# A nanobody against a MerR family regulator

The target is a MerR family transcriptional regulator from Burkholderiales, or possibly one domain of it. The site studied here is mostly helical, with contributions from neighbouring loops, and the binder is a 120-residue nanobody.

Target sequence: MRIGELARRTGVSERMLRYYENEGLLNPRRTDSGYREYGSDEVDAAQRIRTLSAAGLKISSIRLLLPCVLGEKPVFHPCVEARALLRGEVEKLDVRLRELSETREVVARLLNAVDTNETLAL

Starting nanobody: QVQLVESGGGLVQAGGSLRLSCAASGSDFSITFMGWYRQAPGKQREVVATSFDEGITYYADSVKGRFTISRDNDKNTVDLQMNNLKPEDTADYYCRAFAWTKRRGNSAYWGQGTQVTVSS

Folding the sequences together gives this model.
């Protein structure tokens, strides 16, 4: 498939897909006329890159994790370090989740106070 | 290409301390992590500690609380402060970097190693 179809399937813009290629996260084949050609492996890779990026991971970390996540294990791939990075990121996300929940509770209490005052001011 | 140069190994008595240092040099590379491995005589090479860009660190269970890894991203250096050394810490210690270049892609790089000997 071409980049436009890949973008539609993955929800990743064509600009971002080219950025991922430039950063070494995607390696599509070239046709004889020089167009990029993408397969199901590139669909899976782009979707996982999007998920990892949305979680706040840097490009260097995504490069480390992507082969392990796709089941591609080169002979010297550092999967011990990849597991350690993922464990650390889960711990960081747990902290963010707790902080977000606390923030949500504050805003919900403020909303209730405003709604109560508006009712009383009728 | 990325080259790694270690320093700081030597002989120390049990309970003592050493600081290992490693510097990465080369052109057009982006380091994902730097860290330390070790290999004792007759054993397989094992991970000791790893420092990632996100400020996440990893330590093997055998060294937790005794070893501290630190990284300077501006200098591309990683240090390993080793405290309360034990005879079982005796090994060749190797700096490792996992780095990306446009020419080679993702690759692991190793230093030549530095010997640490802990006498009882």
């Amino acid at each position: 498939m071409r980049i436009g179809e890949l973008a539609r399937r993955t929800g990743v813009s064509e600009r971002m897909l080219r950025y991922y290629e430039n950063e070494g996260l995607l390696n599509p084949r070239r046709t004889d006329s020089g167009y990029r050609e993408y397969g199901s492996d590139e669909v899976d890779a782009a979707q996982r890159i999007r998920t990892l990026s949305a979680a706040g991971l840097k490009i260097s970390s995504i490069r480390l994790l992507l082969p392990c996540v796709l089941g591609e294990k080169p002979v010297f791939h550092p999967c011990v370090e990849a597991r350690a990075l993922l464990r650390g990121e889960v711990e960081k996300l747990d902290v963010r989740l707790r902080e977000l929940s606390e923030t949500r509770e504050v805003v919900a209490r403020l909303l209730n106070a405003v709604d109560t005052n508006e009712t009383l001011a009728l | 290409q990325v080259q790694l140069v270690e320093s700081g190994g030597g002989l120390v008595q049990a309970g003592g301390s050493l600081r290992l240092s490693c510097a990465a040099s080369g052109s057009d590379f982006s380091i994902t992590f730097m860290g330390w491995y070790r290999q004792a005589p007759g054993k397989q090479r094992e991970v000791v500690a790893t420092s990632f860009d996100e400020g996440i660190t990893y330590y093997a269970d055998s060294v937790k609380g005794r070893f501290t890894i630190s990284r300077d991203n501006d200098k591309n250096t990683v240090d390993l402060q080793m405290n309360n050394l034990k005879p079982e810490d005796t090994a060749d210690y190797y700096c490792r970097a996992f780095a990306w270049t446009k020419r080679r892609g993702n690759s692991a790089y190793w230093g030549q190693g530095t010997q640490v000997t802990v006498s009882s």

Numbering runs sequentially along each chain rather than by an antibody scheme. All structures and binding effects here come from computation, not measurement. Each mutant is compared with its parent, the best design up to that point.

## CDR1 and CDR2 against the helices

Methionine in place of Phe52, within the binder's CDR2, is predicted to disfavor binding. The phenyl ring rests on target Glu81, Ala84 and Leu85, whereas the mutant has no reliable docking position. A flexible chain may cover this surface less well than a rigid ring.

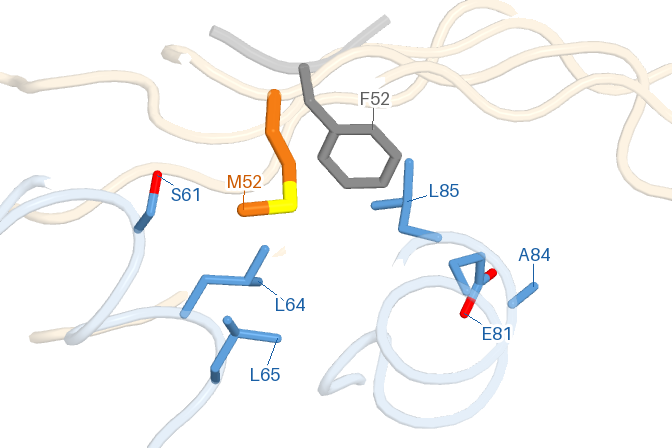
Methionine in place of Phe52 near target Glu81, Ala84 and Leu85, with the old side chain gray, the new one orange and target residues blue. The close-ups each come from a single predicted structure, whose polar contacts are dashed; the text goes by what most predictions agree on, which may be fewer bonds.

For arginine in place of Thr32, in CDR1, the predicted outcome is a large loss of affinity. The small threonine sits against target Ser60 and Leu64, and the mutant cannot be placed with confidence. Arginine's length, or its charge near target Arg63, may be responsible.

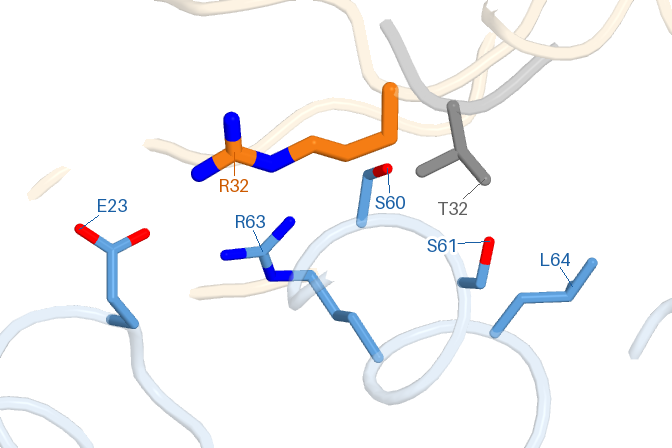
Arginine in place of Thr32, with target Ser60, Arg63 and Leu64.

The mutant with serine in place of Phe33, tryptophan in place of Phe52 and methionine in place of Glu54 is expected to lose much affinity. In the parent, Phe33 lies against target Leu64, Pro78 and Glu81, while Glu54 hydrogen-bonds to target Ser61 but sits near the like-charged Glu89. No dependable complex emerges, and no single mutation can be blamed.

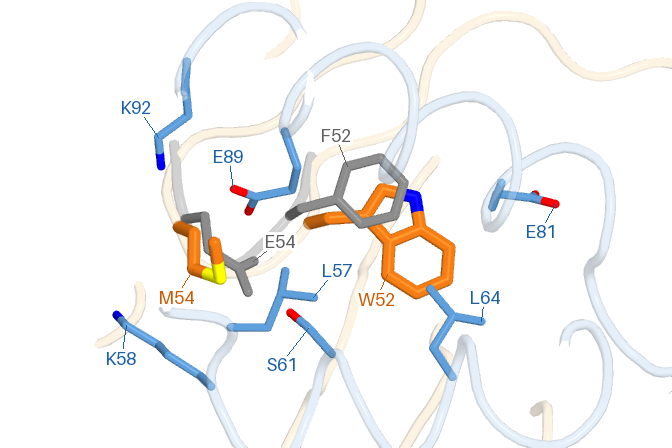
Tryptophan at 52 and methionine at 54, laid onto the parent's pose, with target Ser61, Leu64, Glu81 and Glu89.

## CDR3 and the central aromatic residues

Think of serine in place of Thr101, glutamate in place of Asn106 and leucine in place of Ala108, all in CDR3, as a predicted upgrade to binding. Position 101 makes no lasting contact either way. Asn106 only grazes target Arg63, whereas glutamate settles against it, bringing a complementary charge. Leucine reaches target Pro78, which alanine does not. Elsewhere, binder Phe98 gains target His77 and binder Ile56 gains Leu85, while binder Thr50 leaves Glu81. The wider coverage plausibly helps, though the mutations share the credit. This mutant becomes the parent.

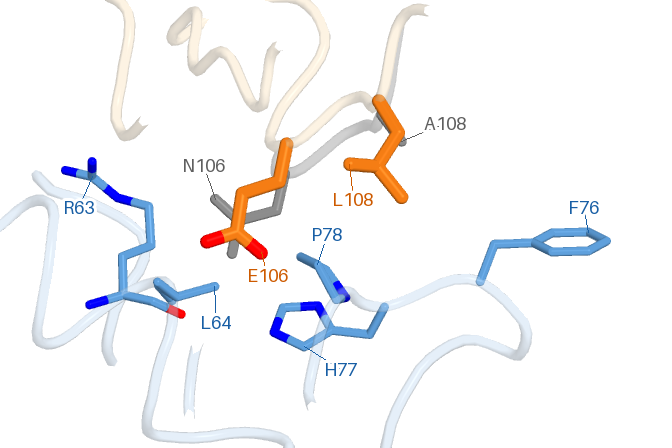
Glutamate in place of Asn106 and leucine in place of Ala108, with target Arg63, His77 and Pro78.

The binder bearing asparagine in place of Phe52 is predicted to engage the target far less tightly than the parent. Here the ring spans target Leu64, Glu81, Ala84 and Leu85. Small, polar asparagine is probably a poor cover for this largely nonpolar patch, and the mutant's placement is uncertain.

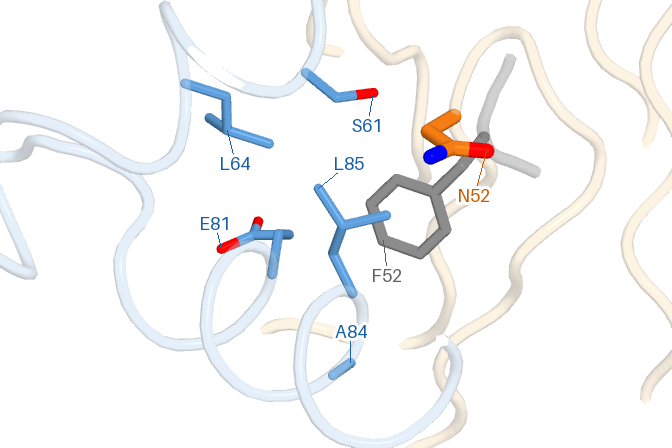
Asparagine in place of Phe52, with target Leu64, Glu81, Ala84 and Leu85.

Tyrosine in place of Trp100, in CDR3, has a roughly neutral predicted influence on binding. Tryptophan touches target Glu23, Gly24 and Arg63, and tyrosine keeps only Arg63. An aromatic ring beside the arginine may be sufficient. The parent retains tryptophan.

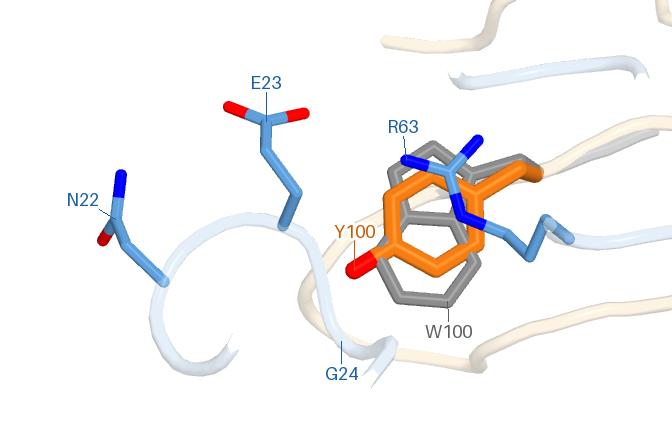
Tyrosine in place of Trp100, with target Glu23, Gly24 and Arg63.

For histidine in place of Phe52, methionine in place of Phe98 and arginine in place of Leu108, the computed outcome is a large loss of affinity. Parental Phe98 meets target Leu64, His77 and Pro78, and Leu108 shares that proline. The mutant finds no convincing fit. Adding polarity and charge while removing phenyl rings probably disrupts nonpolar packing, but the individual effects are unresolved.

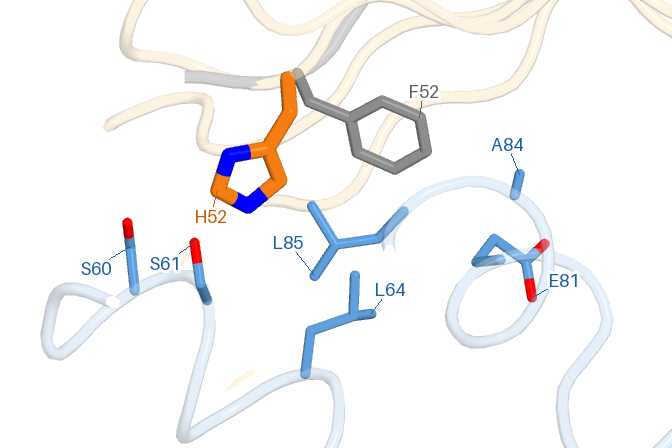
Histidine in place of Phe52, with target Leu64, Glu81, Ala84 and Leu85.

The mutant with arginine in place of Thr32, leucine in place of Phe52 and isoleucine in place of Leu108 is expected to lose affinity. Arg32 hydrogen-bonds to the backbone of target Ser60, so arginine can be accommodated here, but it gives up Leu64. Leu52 keeps only target Glu81 and Leu85, and Ile108 merely brushes the loop around Pro78. Binder Asp53 and Glu54 also lose their hydrogen bonds. New contacts elsewhere apparently do not compensate.

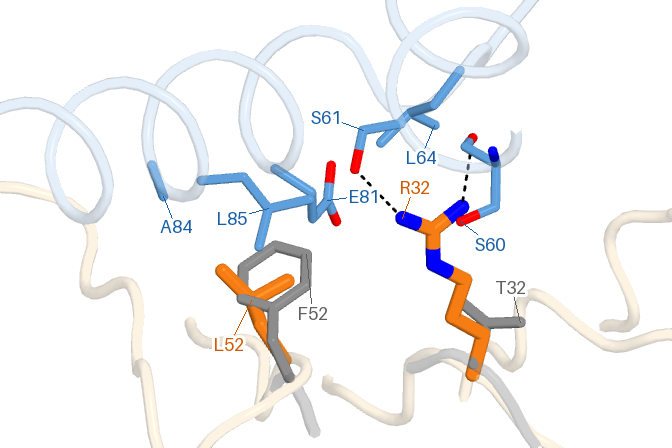
Leucine at 52 and arginine at 32, with the old binder laid onto the new pose, near target Ser60, Leu64, Glu81 and Leu85.

Think of methionine in place of Phe52, now on the parent with the altered CDR3, as a predicted downgrade. Methionine holds target Glu81, Ala84 and Leu85 but misses Leu64, and binder Ile56 slips off target Lys92. Despite gains elsewhere, the ring's breadth seems to matter beyond simple hydrophobicity.

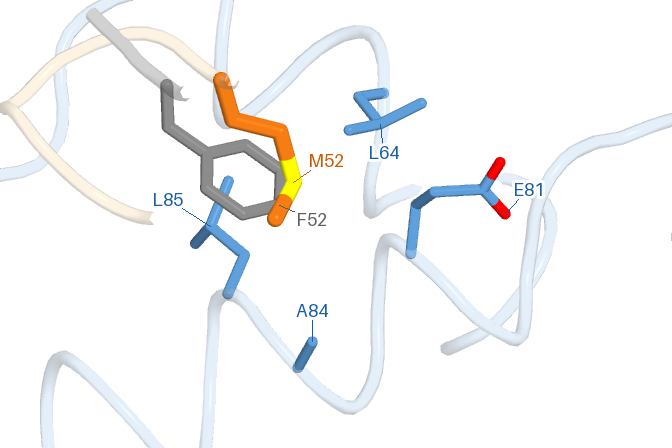
Methionine in place of Phe52, with target Leu64, Glu81, Ala84 and Leu85.

## The CDR2 turn and position 33

The binder bearing proline in place of Asp53 is predicted to engage the target about as tightly as the parent. Aspartate's hydrogen bond to target Ser60 disappears, and proline only skims Ser60 and Ser61. Binder Glu54 trades its bond to Ser61 for a salt bridge with target Lys92, which may offset the loss. Aspartate stays.

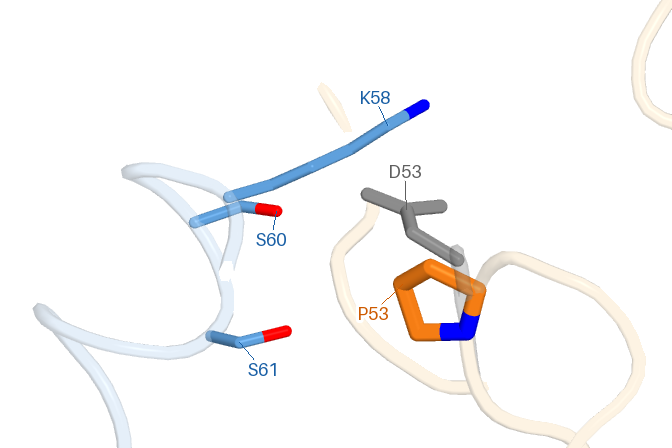
Proline in place of Asp53, with target Lys58, Ser60 and Ser61.

Asparagine in place of Phe33, in CDR1, is predicted to disfavor binding. Of the ring's target partners, Leu64, Pro78 and Glu81, only a faint touch on Leu64 survives. Binder Thr32 and Phe52 also lose contacts, suggesting that the ring helps seat its neighbours. New salt bridges from binder Glu54 to target Lys58 and Lys92 do not restore the balance.

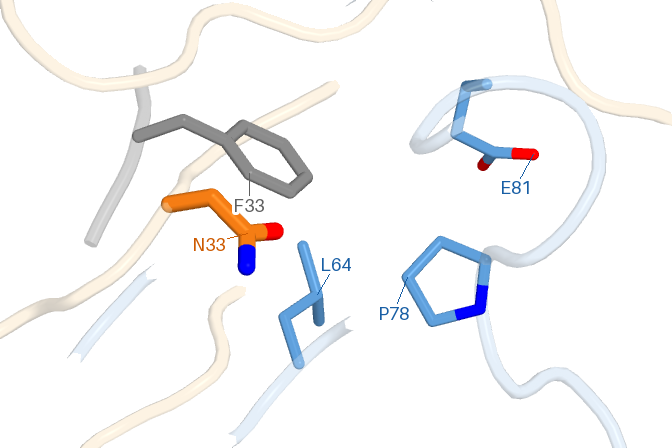
Asparagine in place of Phe33, with target Leu64, Pro78 and Glu81.

For serine in place of Glu54, the predicted outcome is a large gain of affinity. Glutamate touches target Leu57 and hydrogen-bonds to Ser61, to the backbone of Lys58 and, through its own backbone, to Lys92. Serine makes only glancing contacts with target Lys58, Leu85 and Glu89, while binder Asp53 gains a salt bridge to Lys58. Removing a bulky acid near Glu89 may relieve repulsion and let the turn settle. Hydrogen bonds evidently need not be a net benefit. Ser54 is carried forward.

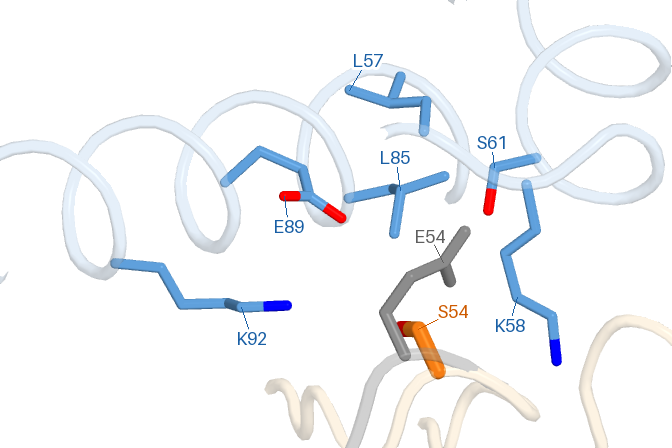
Serine in place of Glu54, with target Lys58, Ser61, Glu89 and Lys92.

The mutant with leucine in place of Phe33 is expected to lose much affinity. Leucine keeps target Leu64 and Pro78 but not Glu81, and binder Phe52 and Ile56 lose target Ala84 and Lys92, respectively. The full ring again seems important, although the contacts do not explain why leucine costs more than asparagine did on the previous parent.

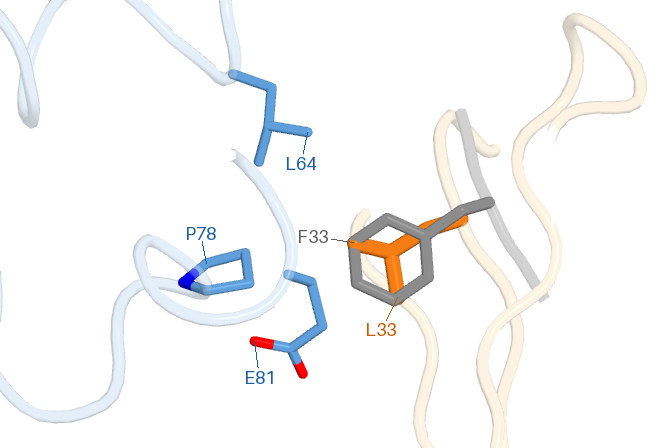
Leucine in place of Phe33, with target Leu64, Pro78 and Glu81.

## Nonpolar contacts across the site

Think of tryptophan in place of Ile56, in CDR2, as a predicted downgrade. Isoleucine nestles among target Leu85, Gly88, Glu89 and Lys92, whereas tryptophan meets only Gly88, and binder Phe52 loses target Ala84. The indole is probably too bulky for this shallow seat.

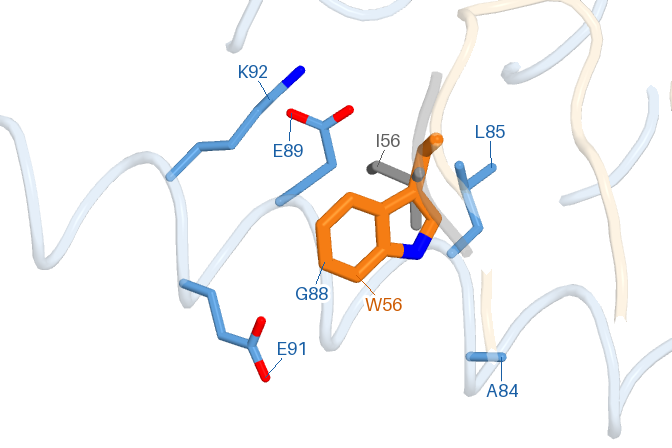
Tryptophan in place of Ile56, with target Leu85, Gly88, Glu89 and Lys92.

The binder bearing phenylalanine in place of Leu108 is predicted to engage the target less tightly than the parent. The ring adds target Phe76 and His77 to leucine's contact with Pro78, so the contacts alone do not explain the loss.

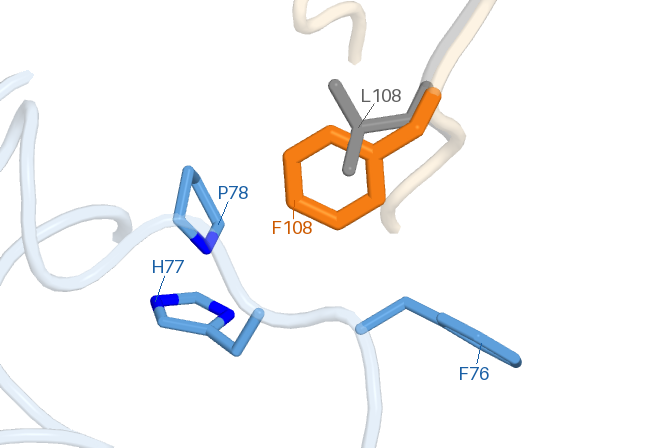
Phenylalanine in place of Leu108, with target Phe76, His77 and Pro78.

Lysine in place of Phe52 is predicted to strongly disfavor binding. No trustworthy arrangement replaces the ring's hold on target Leu64, Glu81, Ala84 and Leu85. Although Glu81 offers an opposite charge, burying lysine between leucines is probably too costly.

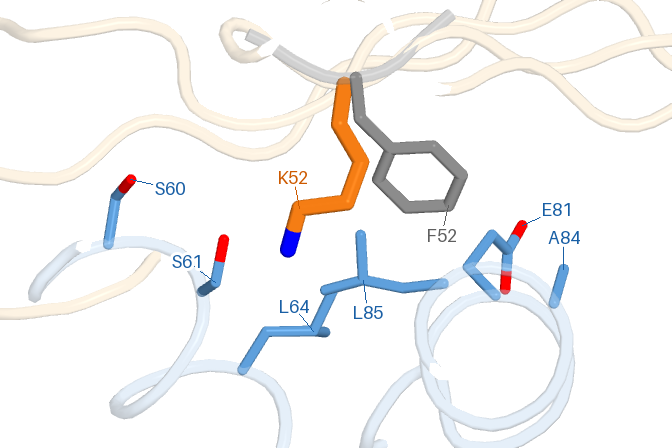
Lysine in place of Phe52, laid onto the parent's pose, with target Leu64, Glu81, Ala84 and Leu85.

## What this target wants

The best design carries Ser54, Ser101, Glu106 and Leu108. Its predicted binding is far better than the starting nanobody's, with moderate confidence in the modelled interface.

Final nanobody: QVQLVESGGGLVQAGGSLRLSCAASGSDFSITFMGWYRQAPGKQREVVATSFDSGITYYADSVKGRFTISRDNDKNTVDLQMNNLKPEDTADYYCRAFAWSKRRGESLYWGQGTQVTVSS

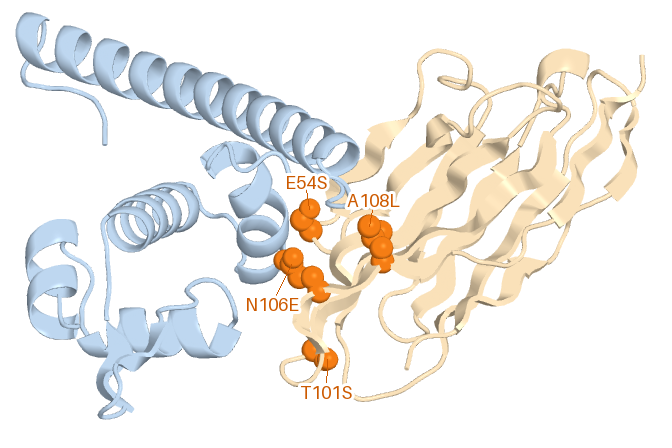
The final complex, with the target pale blue, the binder pale orange and side chains that differ from the start as orange spheres.

The predictions favor phenylalanine at binder positions 33 and 52, covering target Leu64, Pro78, Glu81, Ala84 and Leu85. Binder Phe98 extends this patch, while Tyr37 and Arg96 give target Glu81 a hydrogen bond and a salt bridge, though none of these is tested alone.

Around that core, the predictions favor compact threonine at 32, small, uncharged serine at 54, isoleucine at 56 and leucine at 108. Binder Glu106, introduced only in combination, lies against target Arg63. Position 100 accepts tryptophan or tyrosine, and position 53 tolerates proline, at least alongside Glu54. The changes to avoid are aliphatic, polar or charged replacements for the rings at 33 and 52, arginine at 32, glutamate at 54, and large aromatic side chains at 56 or 108.